# A nanobody against a Bradyrhizobium IS110-like transposase domain

The target, from a Bradyrhizobium IS110-like transposase N-terminal domain-containing protein: MMAQNEVVVVGIDVAKDKVDACIRSLSQRQTFPSTAEGQRALIRWLRKHKVGKAVMEASGGYERDWAKALRDARIEVRIVDPKRVRSFAPHPP

The starting nanobody: QVQLQESGGGLVQAGGSLRLSCAVSGITDNNYNVYWYRQAPGKQRELVAIIYDDGSTKYADSAKGRFTISRDNTKNTVYLQMDNLKPEDTAVYYCNALHRGRSYWGQGTQVTVSS

Modelled complex:
Amino acid sequence: MMAQNEVVVVGIDVAKDKVDACIRSLSQRQTFPSTAEGQRALIRWLRKHKVGKAVMEASGGYERDWAKALRDARIEVRIVDPKRVRSFAPHPP
Amino acid sequence: QVQLQESGGGLVQAGGSLRLSCAVSGITDNNYNVYWYRQAPGKQRELVAIIYDDGSTKYADSAKGRFTISRDNTKNTVYLQMDNLKPEDTAVYYCNALHRGRSYWGQGTQVTVSS
Repeated sequence: MMAQNEVVVVGIDVAKDKVDACIRSLSQRQTFPSTAEGQRALIRWLRKHKVGKAVMEASGGYERDWAKALRDARIEVRIVDPKRVRSFAPHPP
Repeated sequence: QVQLQESGGGLVQAGGSLRLSCAVSGITDNNYNVYWYRQAPGKQRELVAIIYDDGSTKYADSAKGRFTISRDNTKNTVYLQMDNLKPEDTAVYYCNALHRGRSYWGQGTQVTVSS
């Protein structure tokens, strides 16, 4: 079933040395290193795909710099609690 | 409000050509991307081509060399020129416009390529 109108959401899987970004509705994915250059590249990629919102899982603090960078770039970020991770892992397209 | 209308689909013999159109209404600043997808019965929807607001393009491997995406901002219309069509190109083709964090879909247009 195809939605007529929806927010473009990126899911960001945060690790110590990288993030994996996936815009499931667009079938677009890319990996970015945990560096200043990687942060700038992620932001540029999100803007190129007109992303409206990012969702990332709390990841032992590794997510904090990424979330700050995205918010400073005026991209809405929601950090979800890993204790109840159901929103983007168990329901693939 | 934002609306997308695909047209140009139909029945064509293998080796033939079709031009699909995606007319976008309700967006006035030209700051939108258009993605063409297709979905054959029993298969997952797959990306065919992208044209970004700056005019740059990206193609899936299955489309390279045969399909050309283009846009006319004076008409707010994006085109997908499909040449050398093959039976495996048979699908419903959808355009998807991305504007200011939101995604808008058309209803789709059927392309049927007979052998």

The site comprised the target's N-terminal stretch (M1 to V8), R24 to Q28, K48 to G52, and the C-terminal H91 to P93. At the outset, the binder's G101, S103 and W105 hydrogen-bonded backbone to backbone with target Q4, E6, V8 and K50. Binder Y35, Y37 and L98 gathered around target L26, while CDR1 and CDR2 faced K48, H49 and K50. Nanobody numbering is sequential along the chain.

All structures were computed, and each effect came from comparing predicted interfaces, with nothing measured. Every trial was built on the incumbent, the best design up to then.

1. The variant with Y52->A in CDR2 and Y104->L in CDR3 was predicted to bind more weakly than the starting design. Binder Y52 had rested against target K48 and H49, and Y104 against target N5. With both rings gone, the nanobody could not be placed reliably, and neither substitution could be blamed individually.

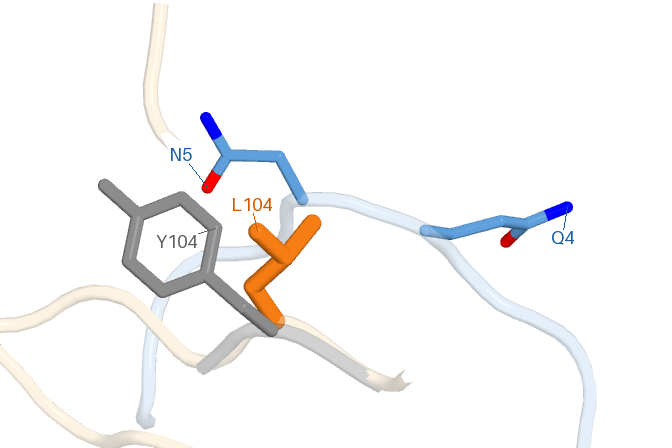
Y104->L near target Q4 and N5, with the old side chain gray, the new one orange and target residues blue. Each close-up shows one of several predicted models, with close polar atoms joined by dashes; the text follows the consensus of the predictions, so the two can differ.

2. With Y52->L alone, predicted binding was diminished. Leucine still reached target K48 but lost H49, suggesting that a branched aliphatic group could not cover both as the flat ring had.

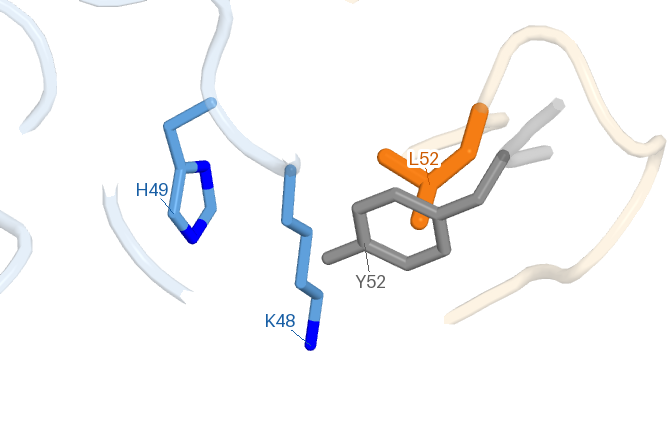
Y52->L near target K48 and H49.

3. The binder with N33->D in CDR1 and D54->R in CDR2 was expected to bind far less avidly than the incumbent. N33 had hydrogen-bonded to the target's K48 backbone and leaned on K50, while D54 only grazed K48. The variant had no dependable placement. Aspartate cannot donate a hydrogen bond as asparagine does, and arginine brought positive charge toward the lysines, so either could have hurt.

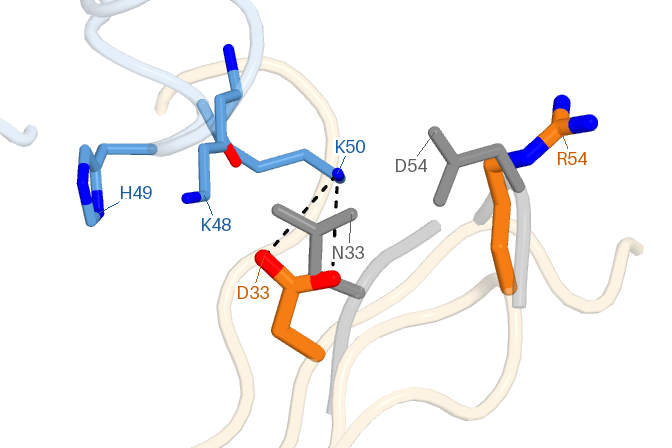
N33->D and D54->R near target K48, H49 and K50.

4. The R102->M variant, altered in CDR3, was predicted to bind about as well as the incumbent. Arginine had hydrogen-bonded to target N5 and lain against E6. Methionine gave up the bond but lay along N5, E6 and V7, so the positive charge seemed dispensable.

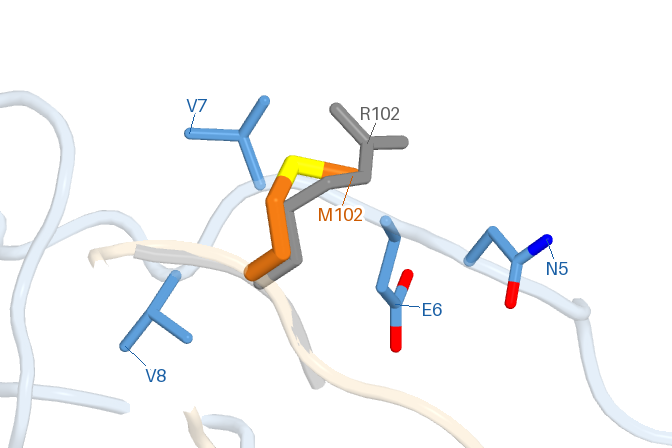
R102->M beside target N5 to V8.

5. With D54->E and S103->R, predicted binding was enhanced, and this became the incumbent. Binder R103 kept serine's backbone bond to target E6, added a salt bridge and packing there, and both touched and hydrogen-bonded to S25. E54 made no consistent contact, so arginine was the likelier contributor, though it was not tested alone. The gain came despite binder Y35 losing target H49 and Y37 losing its bond to the L26 backbone.

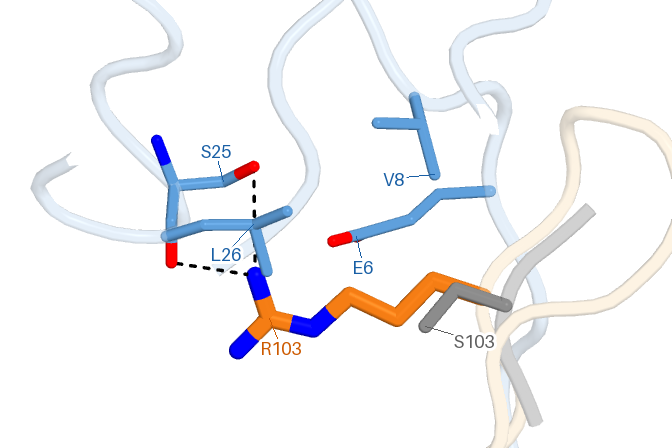
S103->R among target E6, V8, S25 and L26.

6. The binder with Y52->N and R102->P was expected to bind far less avidly, and its position on the target became uncertain. Asparagine removed the ring from target K48 and H49. Proline gave up the hydrogen bond to target N5 and may have distorted the CDR3 backbone between two paired residues. The effects could not be separated.

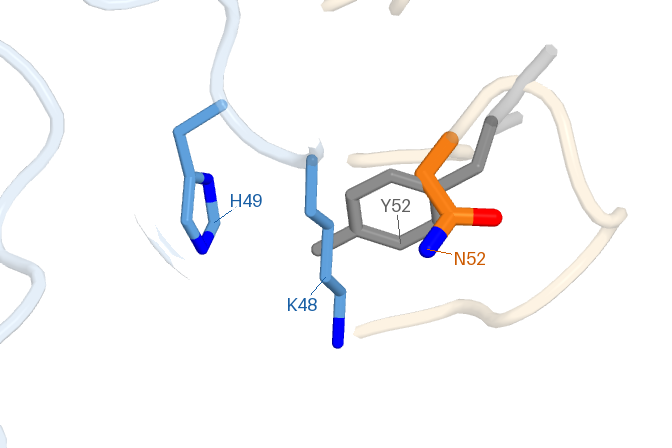
Y52->N near target K48 and H49.

7. The variant with N33->L and R103->Q was predicted to bind far more weakly than the incumbent. Binder L33 touched target H49 and K50 but could not bond to the K48 backbone. Q103 kept the backbone pairing and a bond to target S25, but lost the E6 salt bridge. Either polar loss may have mattered, and contacts gained by binder Y35 and Y37 did not compensate.

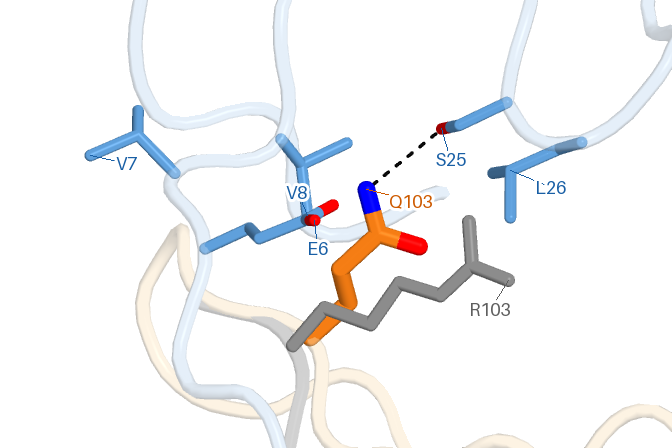
R103->Q among target E6, V7, V8, S25 and L26.

8. With N31->G and D53->N, predicted binding was greatly diminished. Binder position 31 hardly met target K50 before or after, whereas the salt bridge from D53 to K50 became a neutral hydrogen bond. The lost charge was the more obvious explanation, although glycine could also have loosened CDR1.

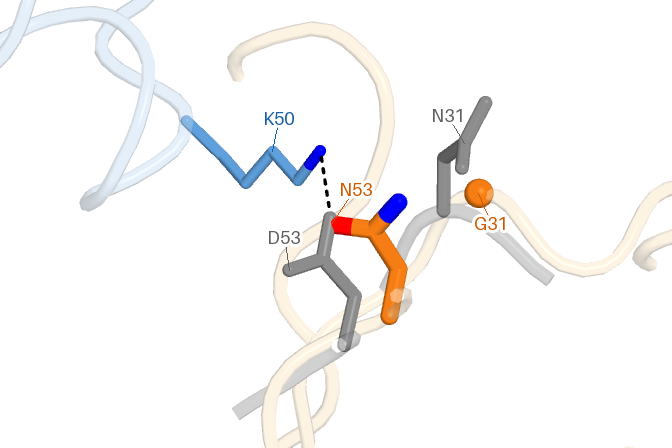
D53->N and N31->G near target K50.

9. The binder with Y52->F was expected to bind far more avidly, and it became the incumbent. Phenylalanine lay against target K48 and H49 just as tyrosine had, but the nanobody shifted. Its Q1 and Q3 now met target M2 and M1, and V2 paired backbones with A3. Removing the hydroxyl may have let the ring settle differently, but the local contacts alone did not explain so large a gain.

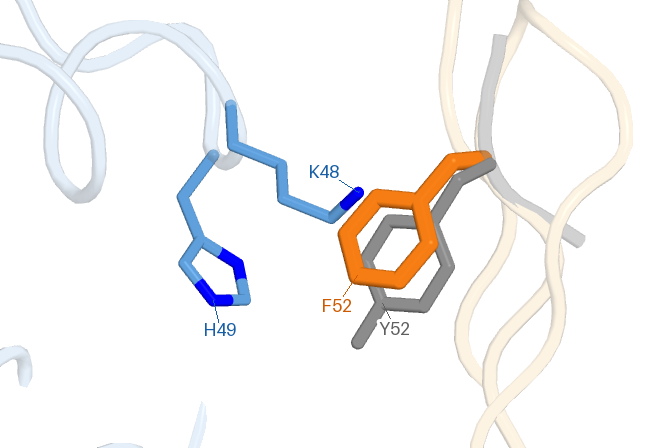
Y52->F near target K48 and H49.

10. The variant with N30->S and S56->D was predicted to bind much like the incumbent, which stayed in place. Binder position 30 made no lasting contact either way. In CDR2, D56 turned a hydrogen bond with target K48 into a salt bridge, perhaps offset by binder R103 losing the P93 backbone and Y104 losing A3.

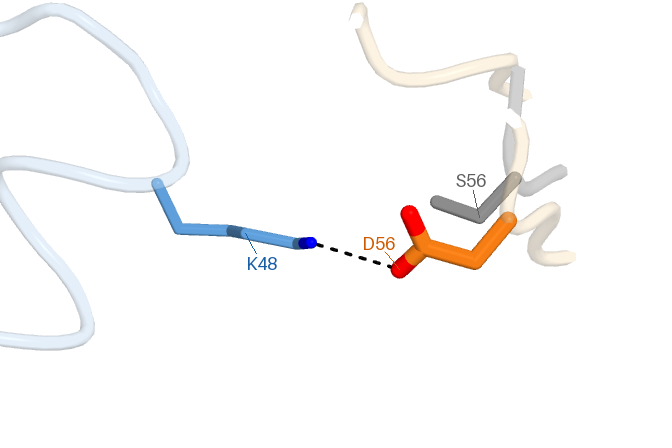
S56->D near target K48.

11. With N31->D, predicted binding was essentially unaffected. Aspartate converted a glancing contact with target K50 into a salt bridge, but binder D53 stopped packing against that lysine and contacts around target S27 and P93 rearranged. A second acid may simply have competed for K50.

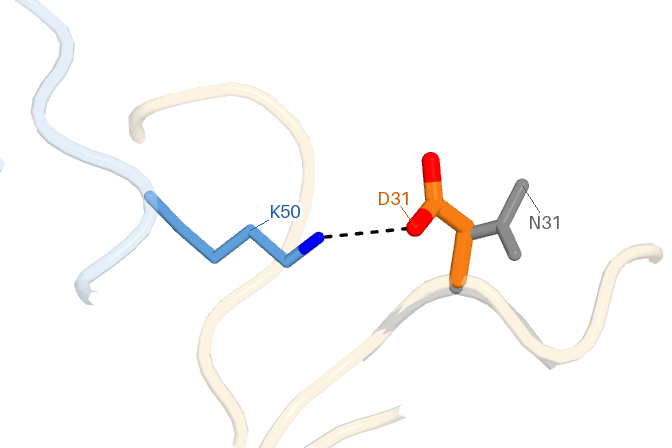
N31->D near target K50.

12. The binder with S56->D and L98->V was expected to bind more avidly, and it became the incumbent. D56 again formed a salt bridge with target K48. In CDR3, the smaller valine kept target L26 and K50 but let go of V8. Since S56->D had brought no gain in trial 10, valine may have eased crowding, though it was never tested alone.

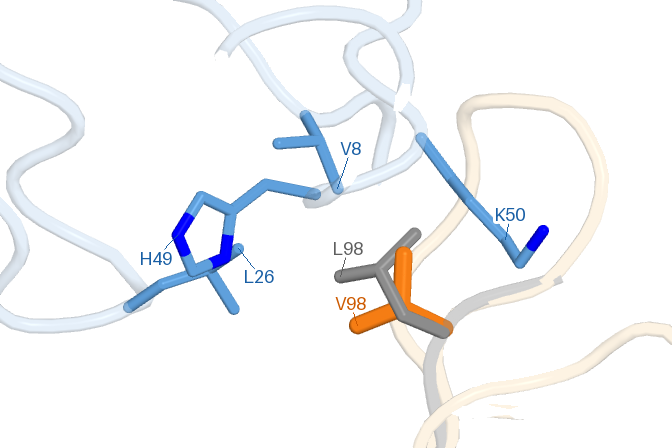
L98->V among target V8, L26, H49 and K50.

13. The D56->L variant was predicted to bind about as well as the incumbent. Leucine only brushed target K48, and binder R45, Y94 and N96 lost their contacts with target P93. The salt bridge from position 56 thus seemed to contribute little.

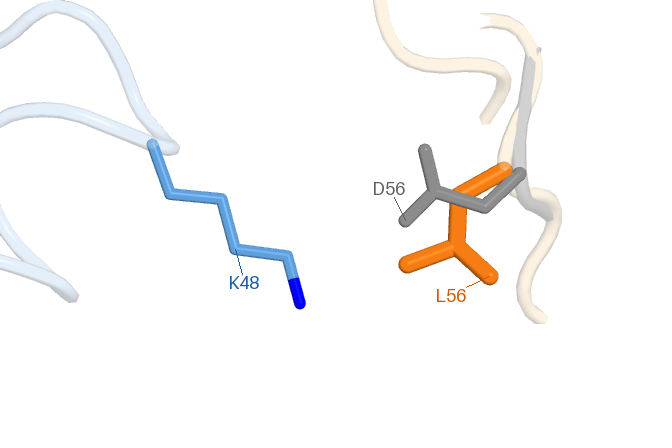
D56->L near target K48.

14. With N31->V and R102->M, predicted binding was about unchanged, and neither was kept. Binder position 31 stayed at the fringe of target K50. Methionine again traded the hydrogen bond to target N5 for contact along N5 to V7, reinforcing the impression that both positions were tolerant.

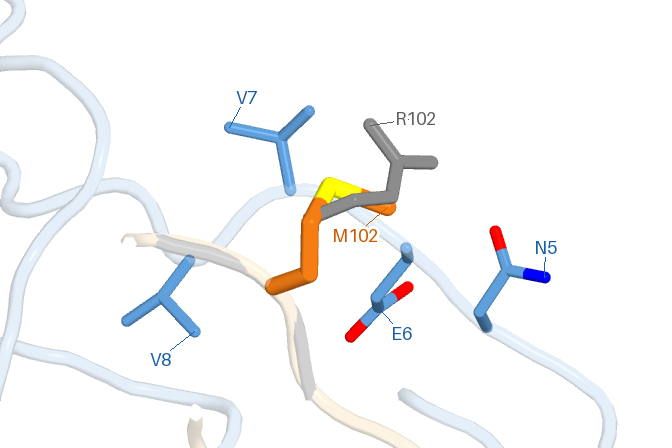
R102->M beside target N5 to V8.

15. The binder with F52->K was expected to bind less avidly than the incumbent. Lysine scarcely reached target K48 and H49, and binder D56 lost its salt bridge to K48. Loss of the ring was the probable cause, perhaps compounded by repulsion between the lysines.

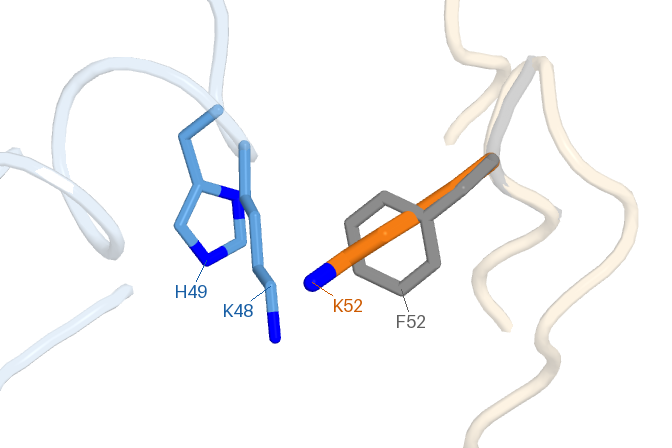
F52->K near target K48 and H49.

16. The variant with N31->D and G101->N was predicted to bind on a par with the incumbent and was not kept. This time binder D31 only skimmed target K50. N101 preserved the backbone bonds to target V8 and K50, and added contact and a hydrogen bond with G52. There was apparently room for a side chain, but no evident benefit.

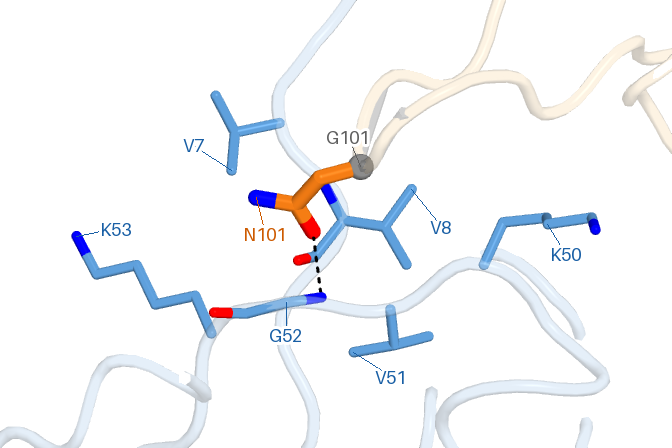
G101->N beside target V7, V8 and K50 to K53.

The best design came from trial 12 and carried Y52->F, D54->E, S56->D, L98->V and S103->R. Its interface was modelled with confidence, and it was predicted to bind far better than the start.

Its sequence: QVQLQESGGGLVQAGGSLRLSCAVSGITDNNYNVYWYRQAPGKQRELVAIIFDEGDTKYADSAKGRFTISRDNTKNTVYLQMDNLKPEDTAVYYCNAVHRGRRYWGQGTQVTVSS

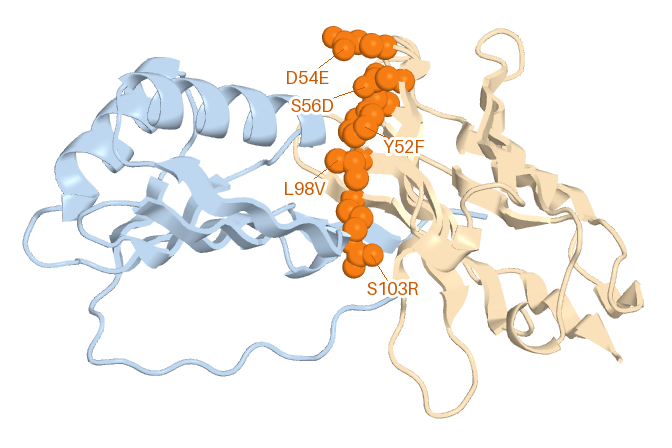
The final complex, with the target pale blue, the binder pale orange and side chains that differ from the start as orange spheres.

The predictions favored a binder that paired its backbone with the target's N-terminal stretch, through positions 2, 101, 103 and 105, and covered target L26 with Y35, Y37 and V98. Against target K48 and H49, they favored an aromatic ring at binder position 52, with phenylalanine well ahead of tyrosine. The best design also had arginine at 103 for target E6, aspartate at 53 for K50, and asparagine at 33 for the K48 backbone, although the evidence for each came from paired substitutions.

Extra acids near the target's lysines were less persuasive. Binder E54 and D56 both formed salt bridges to K48 in the final model, yet D56 was replaceable, and an acid at 31 added nothing. Positions 31, 56, 101 and 102 allowed some variation. The predictions argued against non-aromatic residues at 52 and, more tentatively, against proline at 102, a positive charge at 54, or giving up the polar contacts of 33, 53 and 103.